# Nanobody substitutions against an NYN domain-containing protein

The starting design was a 119-residue nanobody that sat across a helix, a strand and the acidic C-terminal tail of its target, an NYN domain-containing protein.

Target sequence: MNNNSETKLVMLIDWQNINTYCYPNKVNLDSIIEQARTWGDLRHSIAFSGFEDKNGGMVRRLHSKSIEPRFTLTKQIKPKNGSRPRIKNAADIHLAVAAMSISHSSPGVSGFVIVSGDGGFLPLIRELKLLGNRVYVISPSPKSTQKALYQEVDGLAYYSELDGEEE

Starting nanobody: QVQLVESGGGLVQAGGTLKLSCAASGSISRLDRMAWYRQAPGKQRELVASIFATGFIKYADSVKGRFTISKDNAENTLYLRMNSLKPEDTAVYYCKALRALPGRSDVYWGQGTQVTVSS

Here is the predicted structure of the unmutated complex.
């Protein structure tokens, strides 16, 4: 029921999650944006990436759709026991911090769209809802979606169903 | 629960025109996205055109400029006007609707209507 008070949305994109799903194809940003707009008034969009955009291609595509790119420097973790170095990607932490910061500092915002199938965002989703926000998810596909997300979101869409991939 | 029924398919000569209809059993104004897909024998089903509740429309490159998707919320019907038809457009055409709900995504498909384009 739309009571004439549209939910004011910020969209937060876990870039590596959706980009890896689409590879080698490019992410169809219009499909993601238009799905978000069916849930409310999309005021701002941010894409979080833990990898450098060496040729500026990601930045150009995101800017063309008014999506703010936010890079979180990837740090190689040197293990103490001589095993292979690990690459630490903090994009999910930065996404969660931004969501909580916006929830507290932006009184016009009343909802969030998270673009990811990663169930690791469930604590964020629960906290945002506890604070009175609507939380929506666009996941890459049913197969790649952590099932815990299904029960916690106010709306769920799959990128695969938006962009025509039917497997 | 929404039921979708396609009509308007048939046999047509190359260069001809057809208009497909997809009648929904319920209100289409609450659907997030409606679309036309097609499947030729031995091929994967592919997107032809889609329309979001926002009014945003997307076409496959192979039909852009020749096909027009539209909907009529009052009649609960999705349309596809197909002009300048080619033998390569021969396929079963399916109507699809999507509704994003709390905790689930509901996808509805019609049974399809055959379009055959002869040389």
């Amino acid at each position: 029921m739309n009571n004439n008070s549209e939910t004011k949305l910020v969209m937060l994109i876990d870039w590596q999650n959706i980009n890896t799903y689409c590879y080698p194809n490019k992410v169809n940003l219009d499909s993601i944006i238009e799905q978000a707009r069916t849930w409310g008034d999309l005021r701002h969009s941010i894409a979080f990436s833990g990898f450098e955009d060496k040729n500026g291609g990601m930045v150009r595509r995101l800017h063309s759709k008014s999506i703010e790119p936010r890079f979180t420097l990837t740090k190689q973790i040197k293990p103490k026991n001589g095993s292979r170095p690990r690459i630490k990607n903090a994009a999910d932490i930065h996404l969660a911090v931004a969501a909580m910061s916006i929830s507290h500092s932006s009184p016009g915002v009343s909802g969030f769209v998270i673009v990811s199938g990663d169930g690791g965002f469930l604590p964020l989703i629960r906290e945002l809802k506890l604070l009175g926000n609507r939380v929506y998810v666009i996941s890459p596909s049913p197969k790649s979606t952590q099932k815990a997300l299904y029960q916690e979101v106010d709306g769920l869409a799959y990128y695969s169903e938006l962009d025509g991939e039917e497997e | 629960q929404v039921q979708l029924v396609e009509s308007g398919g048939g046999l047509v000569q190359a260069g001809g025109t057809l208009k497909l209809s997809c009648a929904a059993s319920g209100s289409i104004s609450r659907l997030d996205r409606m679309a036309w897909y097609r499947q030729a024998p031995g091929k994967q089903r592919e997107l032809v055109a889609s329309i979001f509740a926002t009014g945003f429309i997307k076409y496959a490159d192979s039909v852009k400029g020749r096909f027009t998707i539209s909907k009529d919320n009052a009649e609960n019907t999705l349309y596809l006007r197909m002009n300048s038809l080619k033998p390569e457009d021969t396929a079963v055409y399916y109507c699809k609707a999507l509704r994003a709900l709390p905790g689930r995504s509901d996808v509805y498909w019609g049974q399809g209507t055959q379009v055959t384009v002869s040389s």

The binder's CDR1 and CDR2 lay against the target helix spanning Asp30 to Trp39. CDR3 paired backbone to backbone with the target strand at Leu156 and also reached target Glu161, while framework Tyr37 touched the tail. Numbering is sequential along each chain and follows no antibody scheme.

All structures and effects on binding were computed, not measured. Each trial was made on the best design so far, called the template.

## Trial 1: L101N

Binder Leu101, in CDR3, shared a backbone hydrogen bond with target Leu156. With asparagine there, the model judged binding far less likely and could not place the nanobody reliably. A backbone contact alone does not explain this, though leucine may have helped shape the loop for strand pairing. The template was unchanged.

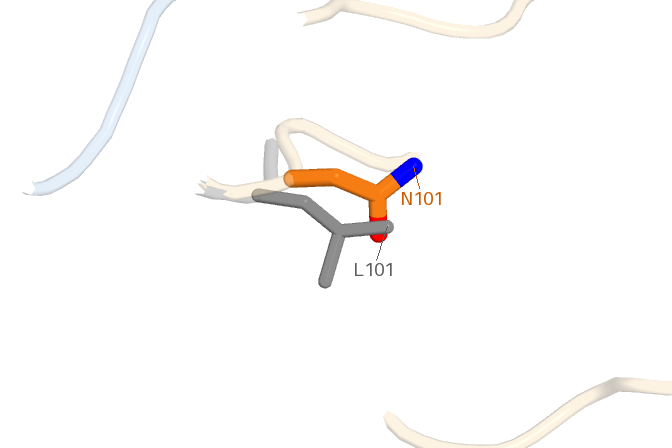
L101N, with the old side chain gray and the new one orange; target residues are blue in close-ups, but none is near enough to appear here. The close-ups each come from a single predicted structure, whose polar contacts are dashed; the text goes by what most predictions agree on, which may be fewer bonds.

## Trial 2: D32N, R33L and A53S

In CDR1, Asp32 hydrogen-bonded to target Gln35 and Thr38, and Arg33 to the backbone of target Glu161 and Leu162. Ala53 of CDR2 grazed target Thr38. The variant was more likely to bind, by the model, and became the template.

Binder Asn32 and Leu33 rested against target Thr38 and Leu162, respectively, while Ser53 stayed marginal. Target Asp163 traded its salt bridge with binder Lys58 for contacts with framework Tyr37 and Leu47. Pairing two leucines may have helped, but no substitution was tested alone.

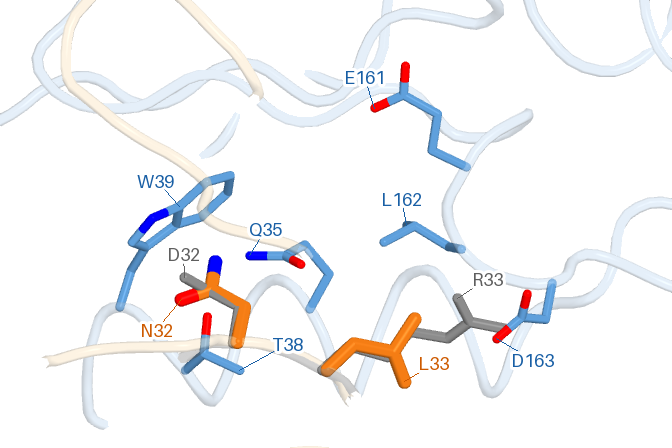
D32N and R33L, with target Gln35, Thr38, Trp39 and Glu161 to Asp163.

## Trial 3: L101F

Phenylalanine replaced binder Leu101, the backbone partner of target Leu156. Predicted binding became far less likely, and leucine stayed. Phe101 only brushed target Gly155 and Leu156, and binder Ala100 came away from target Trp39. The ring probably disturbed the loop's fit, suggesting that hydrophobicity alone was not enough here.

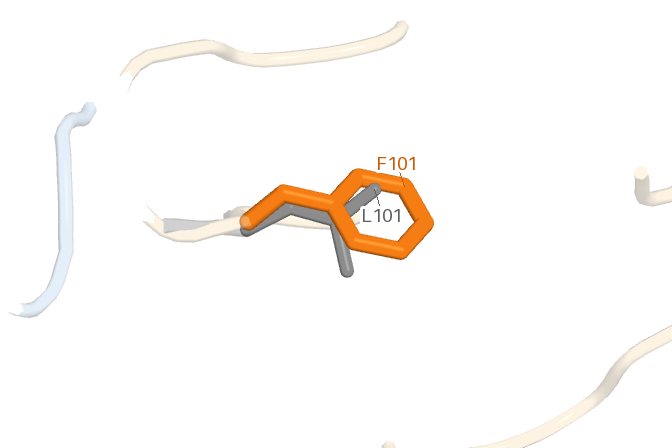
L101F, with no target residue near enough to draw.

## Trial 4: F56M

Phe56 in CDR2 lay against target Asp30 and Glu34. The model rated the methionine variant less likely to bind, so it was dropped. Met56 reached only Glu34, and binder Tyr37 and Lys96 lost contact with target Asp163. A flat, rigid ring may have covered this stretch of helix better than a flexible chain.

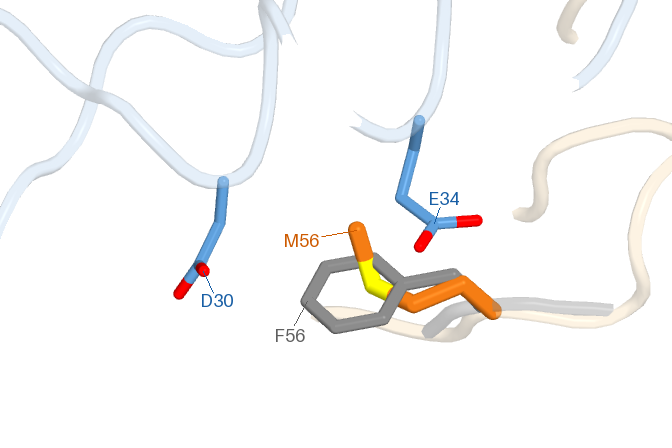
F56M beside target Asp30 and Glu34.

## Trial 5: R30S and L31F

Neither Arg30 nor Leu31 in CDR1 had a lasting contact with the target. Together the substitutions made binding more likely in the model, and both were carried forward.

The new residues made no stable contact either. However, binder Asn32 gained a hydrogen bond and packing with target Gln35, Tyr37 moved from target Asp163 to Gly164, and binder Leu47 left Asp163. The benefit may have come indirectly through the shape of CDR1.

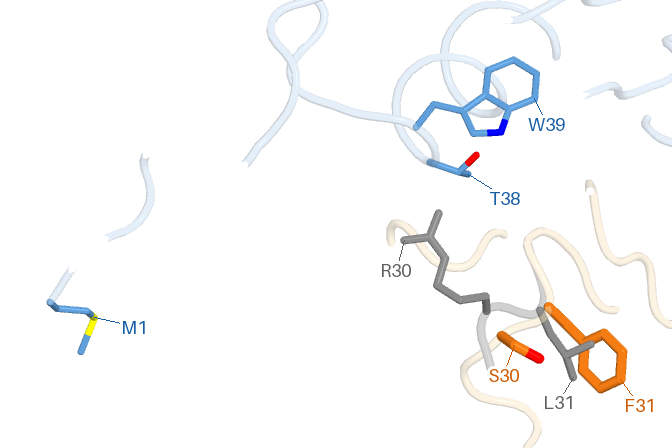
R30S and L31F, with target Met1, Thr38 and Trp39.

## Trial 6: P102T, R104I and S105Y

In CDR3, Pro102 rested on target Asp154 and Arg104 skimmed Leu156, while binder Ser105 touched target Tyr158 and hydrogen-bonded to Glu161. By the model, this variant was far less likely to bind, and the template stood. No dependable binding arrangement emerged. Losing proline's rigidity or crowding the serine site could each have contributed.

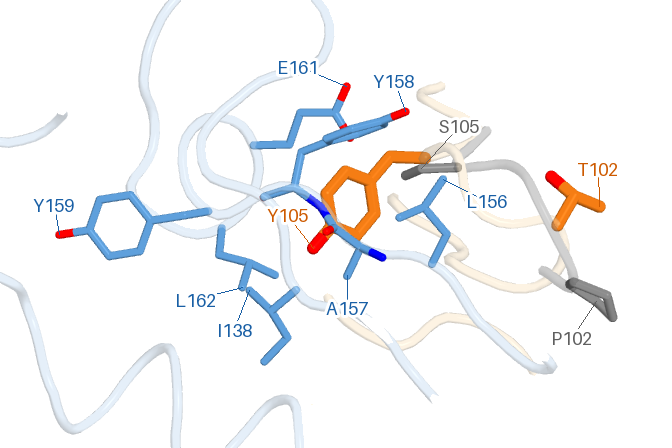
S105Y and P102T overlaid on the template's pose, near target Leu156 to Tyr159 and Glu161.

## Trial 7: L33F and K58P

Binder Leu33 touched target Leu162, and in this template Lys58 of CDR2 formed a salt bridge with target Asp163. The pair left the design far less likely to bind in the prediction and was discarded.

Phe33 still met Leu162, but Pro58 had no regular partner, the nanobody shifted, and its Asn32 stopped packing against target Gln35. Proline removed a positive charge near the acidic tail and may have distorted the backbone, although the larger ring could also have moved the binder.

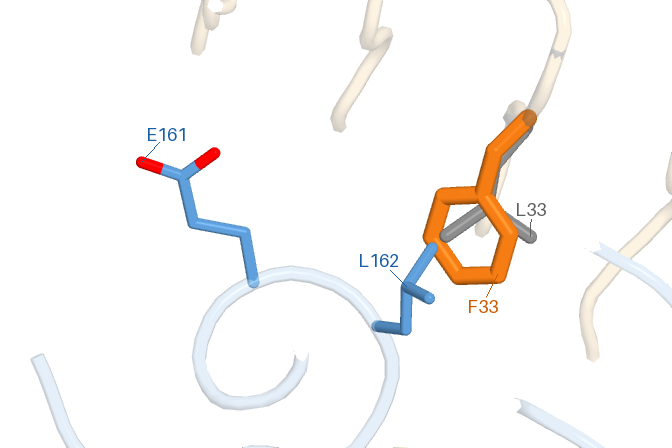
L33F beside target Glu161 and Leu162.

## Trial 8: L101F and G103N

Binder Leu101 held its backbone bond to target Leu156, and Gly103 lightly touched target Tyr150, Val153 and Leu156. The model found binding far less likely, so neither substitution was kept.

The backbone bond survived, and Asn103 settled against Tyr150. Packing was lost between binder Asn32 and target Gln35, and between binder Ala100 and target Trp39. The latter loss echoed trial 3, so Phe101 may have been enough to cause the decline.

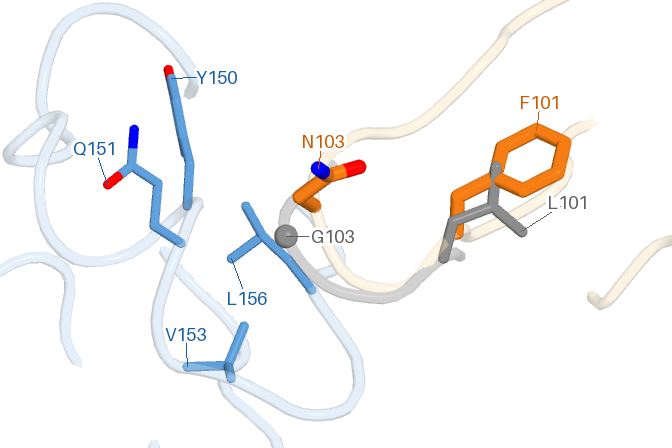
G103N and L101F, with target Tyr150, Gln151, Val153 and Leu156.

## Trial 9: F52Y

Phe52 of CDR2 sat among target Ser31, Glu34, Gln35 and Leu162. Adding a hydroxyl gave a design more likely to bind, by the model, and this became the template.

Tyr52 stayed against Glu34 and Gln35 while hydrogen-bonding to target Asp163. Binder Leu33 also reached Asp163, Tyr37 bonded to the backbone of target Leu162, and binder Asn32 switched its hydrogen bond from target Gln35 to Thr38. Tyrosine probably helped by holding the helix with its ring and the tail with its hydroxyl.

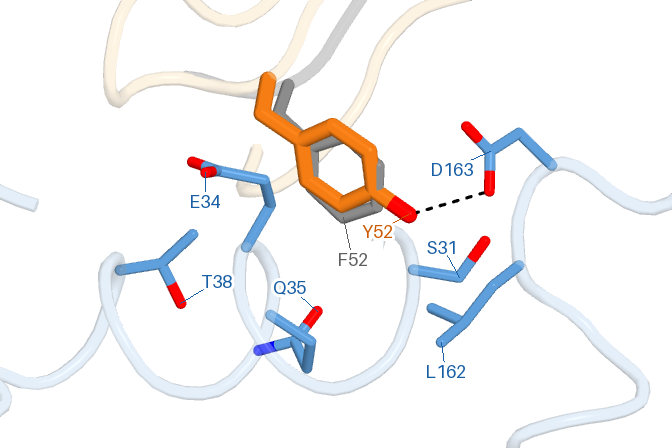
F52Y among target Ser31, Glu34, Gln35, Thr38, Leu162 and Asp163.

## Trial 10: L33V, L98I and A100I

Binder Leu33 contacted target Leu162 and Asp163, while Leu98 and Ala100 of CDR3 met target Glu161 and Trp39, respectively. The computed likelihood of binding fell steeply, and the template was retained.

Ile98 kept its partner and Ile100 added contacts with target Gly155 to Ala157. Val33, however, lost its hold, and framework Tyr37 and Arg45 let go of target Glu167. Valine may have been too short or Ile100 too bulky; either way, a wider footprint at one position did not ensure a better design.

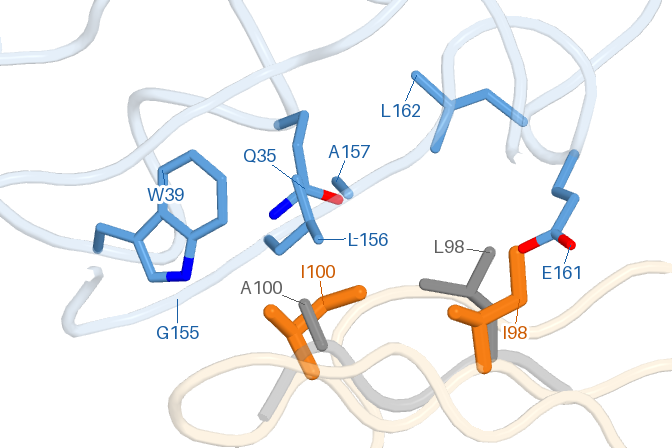
A100I and L98I, with target Trp39, Gly155 to Ala157 and Glu161.

## Trial 11: S30R, F56Y and K96Y

Binder Ser30 had no consistent contact, and Phe56 covered target Asp30 and Glu34. Lys96 of CDR3 bonded to the backbone of target Glu161 and Leu162 and formed a salt bridge with Glu167. The model considered the variant far less likely to bind, and it was set aside.

Its position on the target was uncertain. Loss of the lysine's charge beside the acidic tail is a plausible cause, though the other substitutions cannot be excluded.

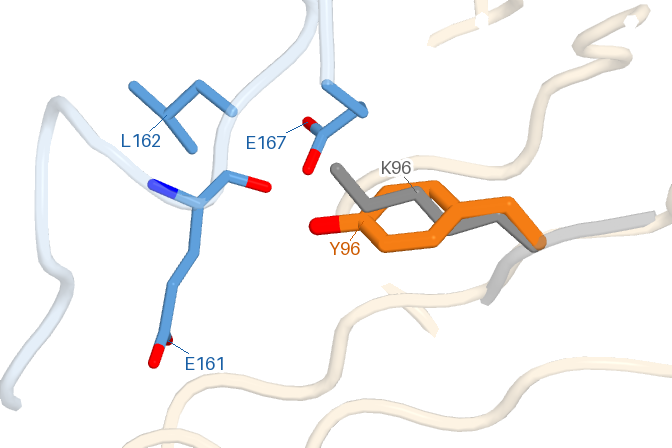
K96Y superimposed on the template's pose, with target Glu161, Leu162 and Glu167.

## Trial 12: S105D

Binder Ser105 lay against target Tyr158 and hydrogen-bonded to Glu161. Aspartate made predicted binding far less likely, so serine remained. The model found no convincing placement for the variant. The site probably suited a small, neutral hydrogen-bond donor, whereas aspartate is larger and offers a glutamate only a like charge.

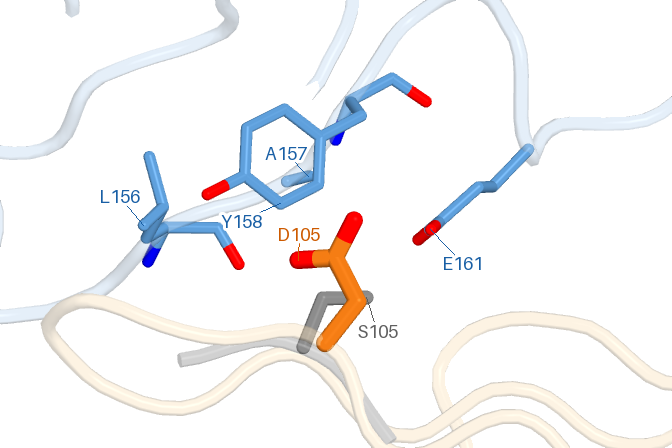
S105D laid onto the template's pose, with target Leu156, Ala157, Tyr158 and Glu161.

## Trial 13: S53L, T54K and R104V

Binder Thr54 hydrogen-bonded to target Glu34 and leaned on Arg37 and Thr38. Binder Ser53 and Arg104 only grazed target Thr38 and Leu156, respectively. This combination was far less likely to bind, according to the model, and was not adopted.

Leu53 packed against Thr38, and Val104 stayed peripheral. Lys54 left Glu34 for a salt bridge with target Glu6 and bonds to the backbone of Arg37 and Gly40. Binder Asn32 and Tyr37 lost their bonds to target Thr38 and Glu167. The larger CDR2 residues may have spoiled a close fit against the helix.

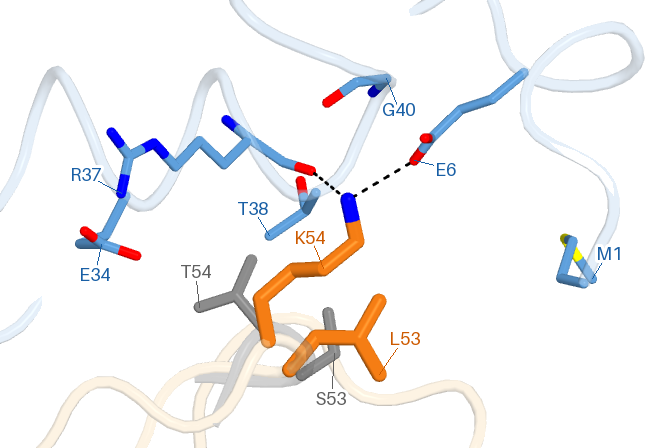
T54K and S53L, with target Glu6, Glu34, Arg37, Thr38 and Gly40.

## Trial 14: L98N

Leu98 in CDR3 rested against target Glu161. With asparagine, the design was about as likely to bind in the model, and the template stayed. Asn98 hydrogen-bonded to the Glu161 backbone, perhaps offsetting the lost packing. Elsewhere, binder Asn32 switched from target Thr38 to Gln35, and binder Leu33 and Tyr37 gave up some contact with the tail.

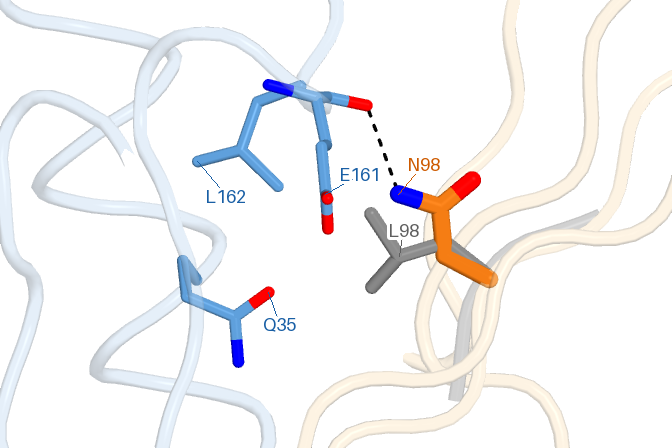
L98N near target Gln35, Glu161 and Leu162.

## Trial 15: S30G

Binder Ser30 had no steady partner on the target. Glycine left the modelled likelihood of binding essentially unchanged and was not carried forward. Gly30 also made no lasting contact, suggesting that the serine hydroxyl contributed little.

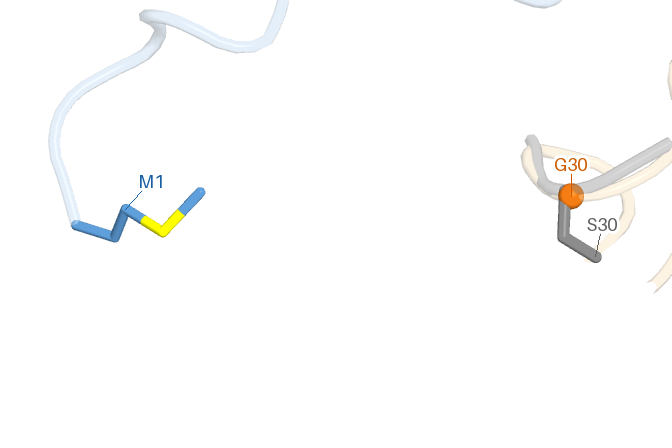
S30G with target Met1.

## Trial 16: S105K

Lysine replaced binder Ser105, the neighbor of target Tyr158 and Glu161. Binding was far less likely by the model, and serine was kept. As with aspartate, no reliable complex was predicted. Since both charges fared badly, small size and hydrogen-bond geometry probably mattered more than complementing the glutamate's charge.

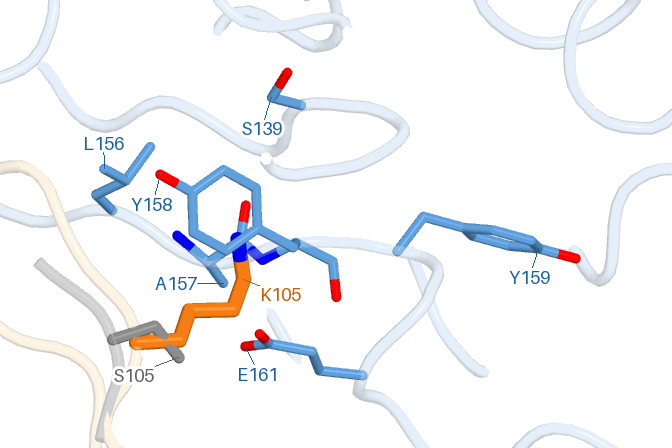
S105K overlaid on the template's pose, with target Ser139, Leu156 to Tyr159 and Glu161.

## Trial 17: Y52F, P102Q and S105T

Binder Tyr52 linked the target helix to Asp163. In CDR3, Pro102 touched target Asp154, and Ser105 met target Tyr158 and Glu161. The model rated the result far less likely to bind, leaving the template in place.

Gln102 kept the Asp154 contact, but Phe52 lost Asp163, and Thr105 bonded to the backbone of target Leu156 instead of Glu161. Binder Leu33 and Tyr37 lost tail contacts, although Lys58 and Lys96 gained salt bridges. Undoing trial 9 probably accounted for part of the decline.

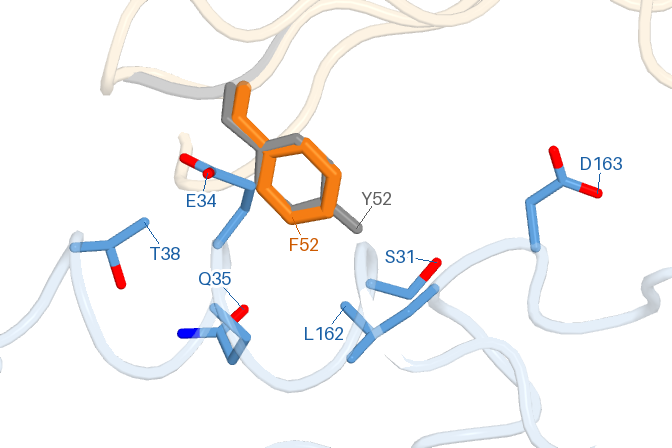
Y52F among target Ser31, Glu34, Gln35, Thr38, Leu162 and Asp163.

## The design with R30S, L31F, D32N, R33L, F52Y and A53S

The template from trial 9 was the best overall. By the model, it was far more likely to bind than the starting design, and its interface was predicted with confidence.

Final sequence: QVQLVESGGGLVQAGGTLKLSCAASGSISSFNLMAWYRQAPGKQRELVASIYSTGFIKYADSVKGRFTISKDNAENTLYLRMNSLKPEDTAVYYCKALRALPGRSDVYWGQGTQVTVSS

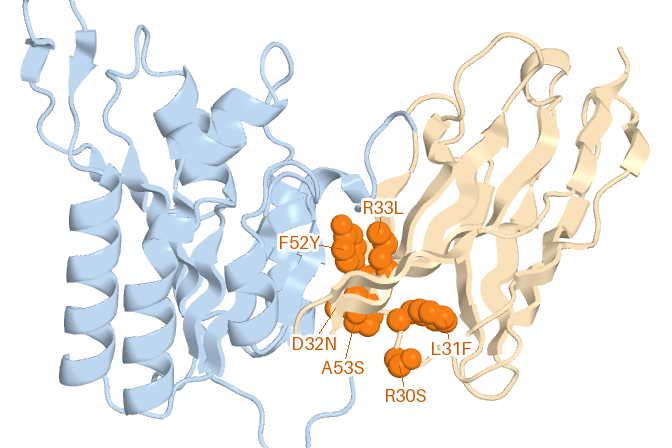
The final complex, with the target pale blue, the binder pale orange and side chains that differ from the start as orange spheres.

## What this target wants from a binder

Along the target helix, the predictions favored aromatic binder residues: Phe56 over target Asp30 and Glu34, and Tyr52 with its hydroxyl reaching target Asp163. Small, polar Asn32 and Thr54 supplied the binder's hydrogen bonds to the helix, and its Leu33 covered target Leu162, though these positions were only varied in combinations.

At the target strand, the predictions favored binder Leu101 and a small, neutral Ser105, with Ala100 and Pro102 retained alongside. The acidic tail was held by binder Lys96, Lys58 and Ser50, together with framework Tyr37, Arg45, Leu47 and Trp109. Binder position 30 tolerated glycine, and position 98 asparagine.

The predictions argued against asparagine or phenylalanine at binder position 101, either charge at 105, and methionine at 56. With less certainty, they also disfavored removing Lys58 or Lys96, or enlarging binder positions 53, 54 and 100, even where the added bulk made new contacts.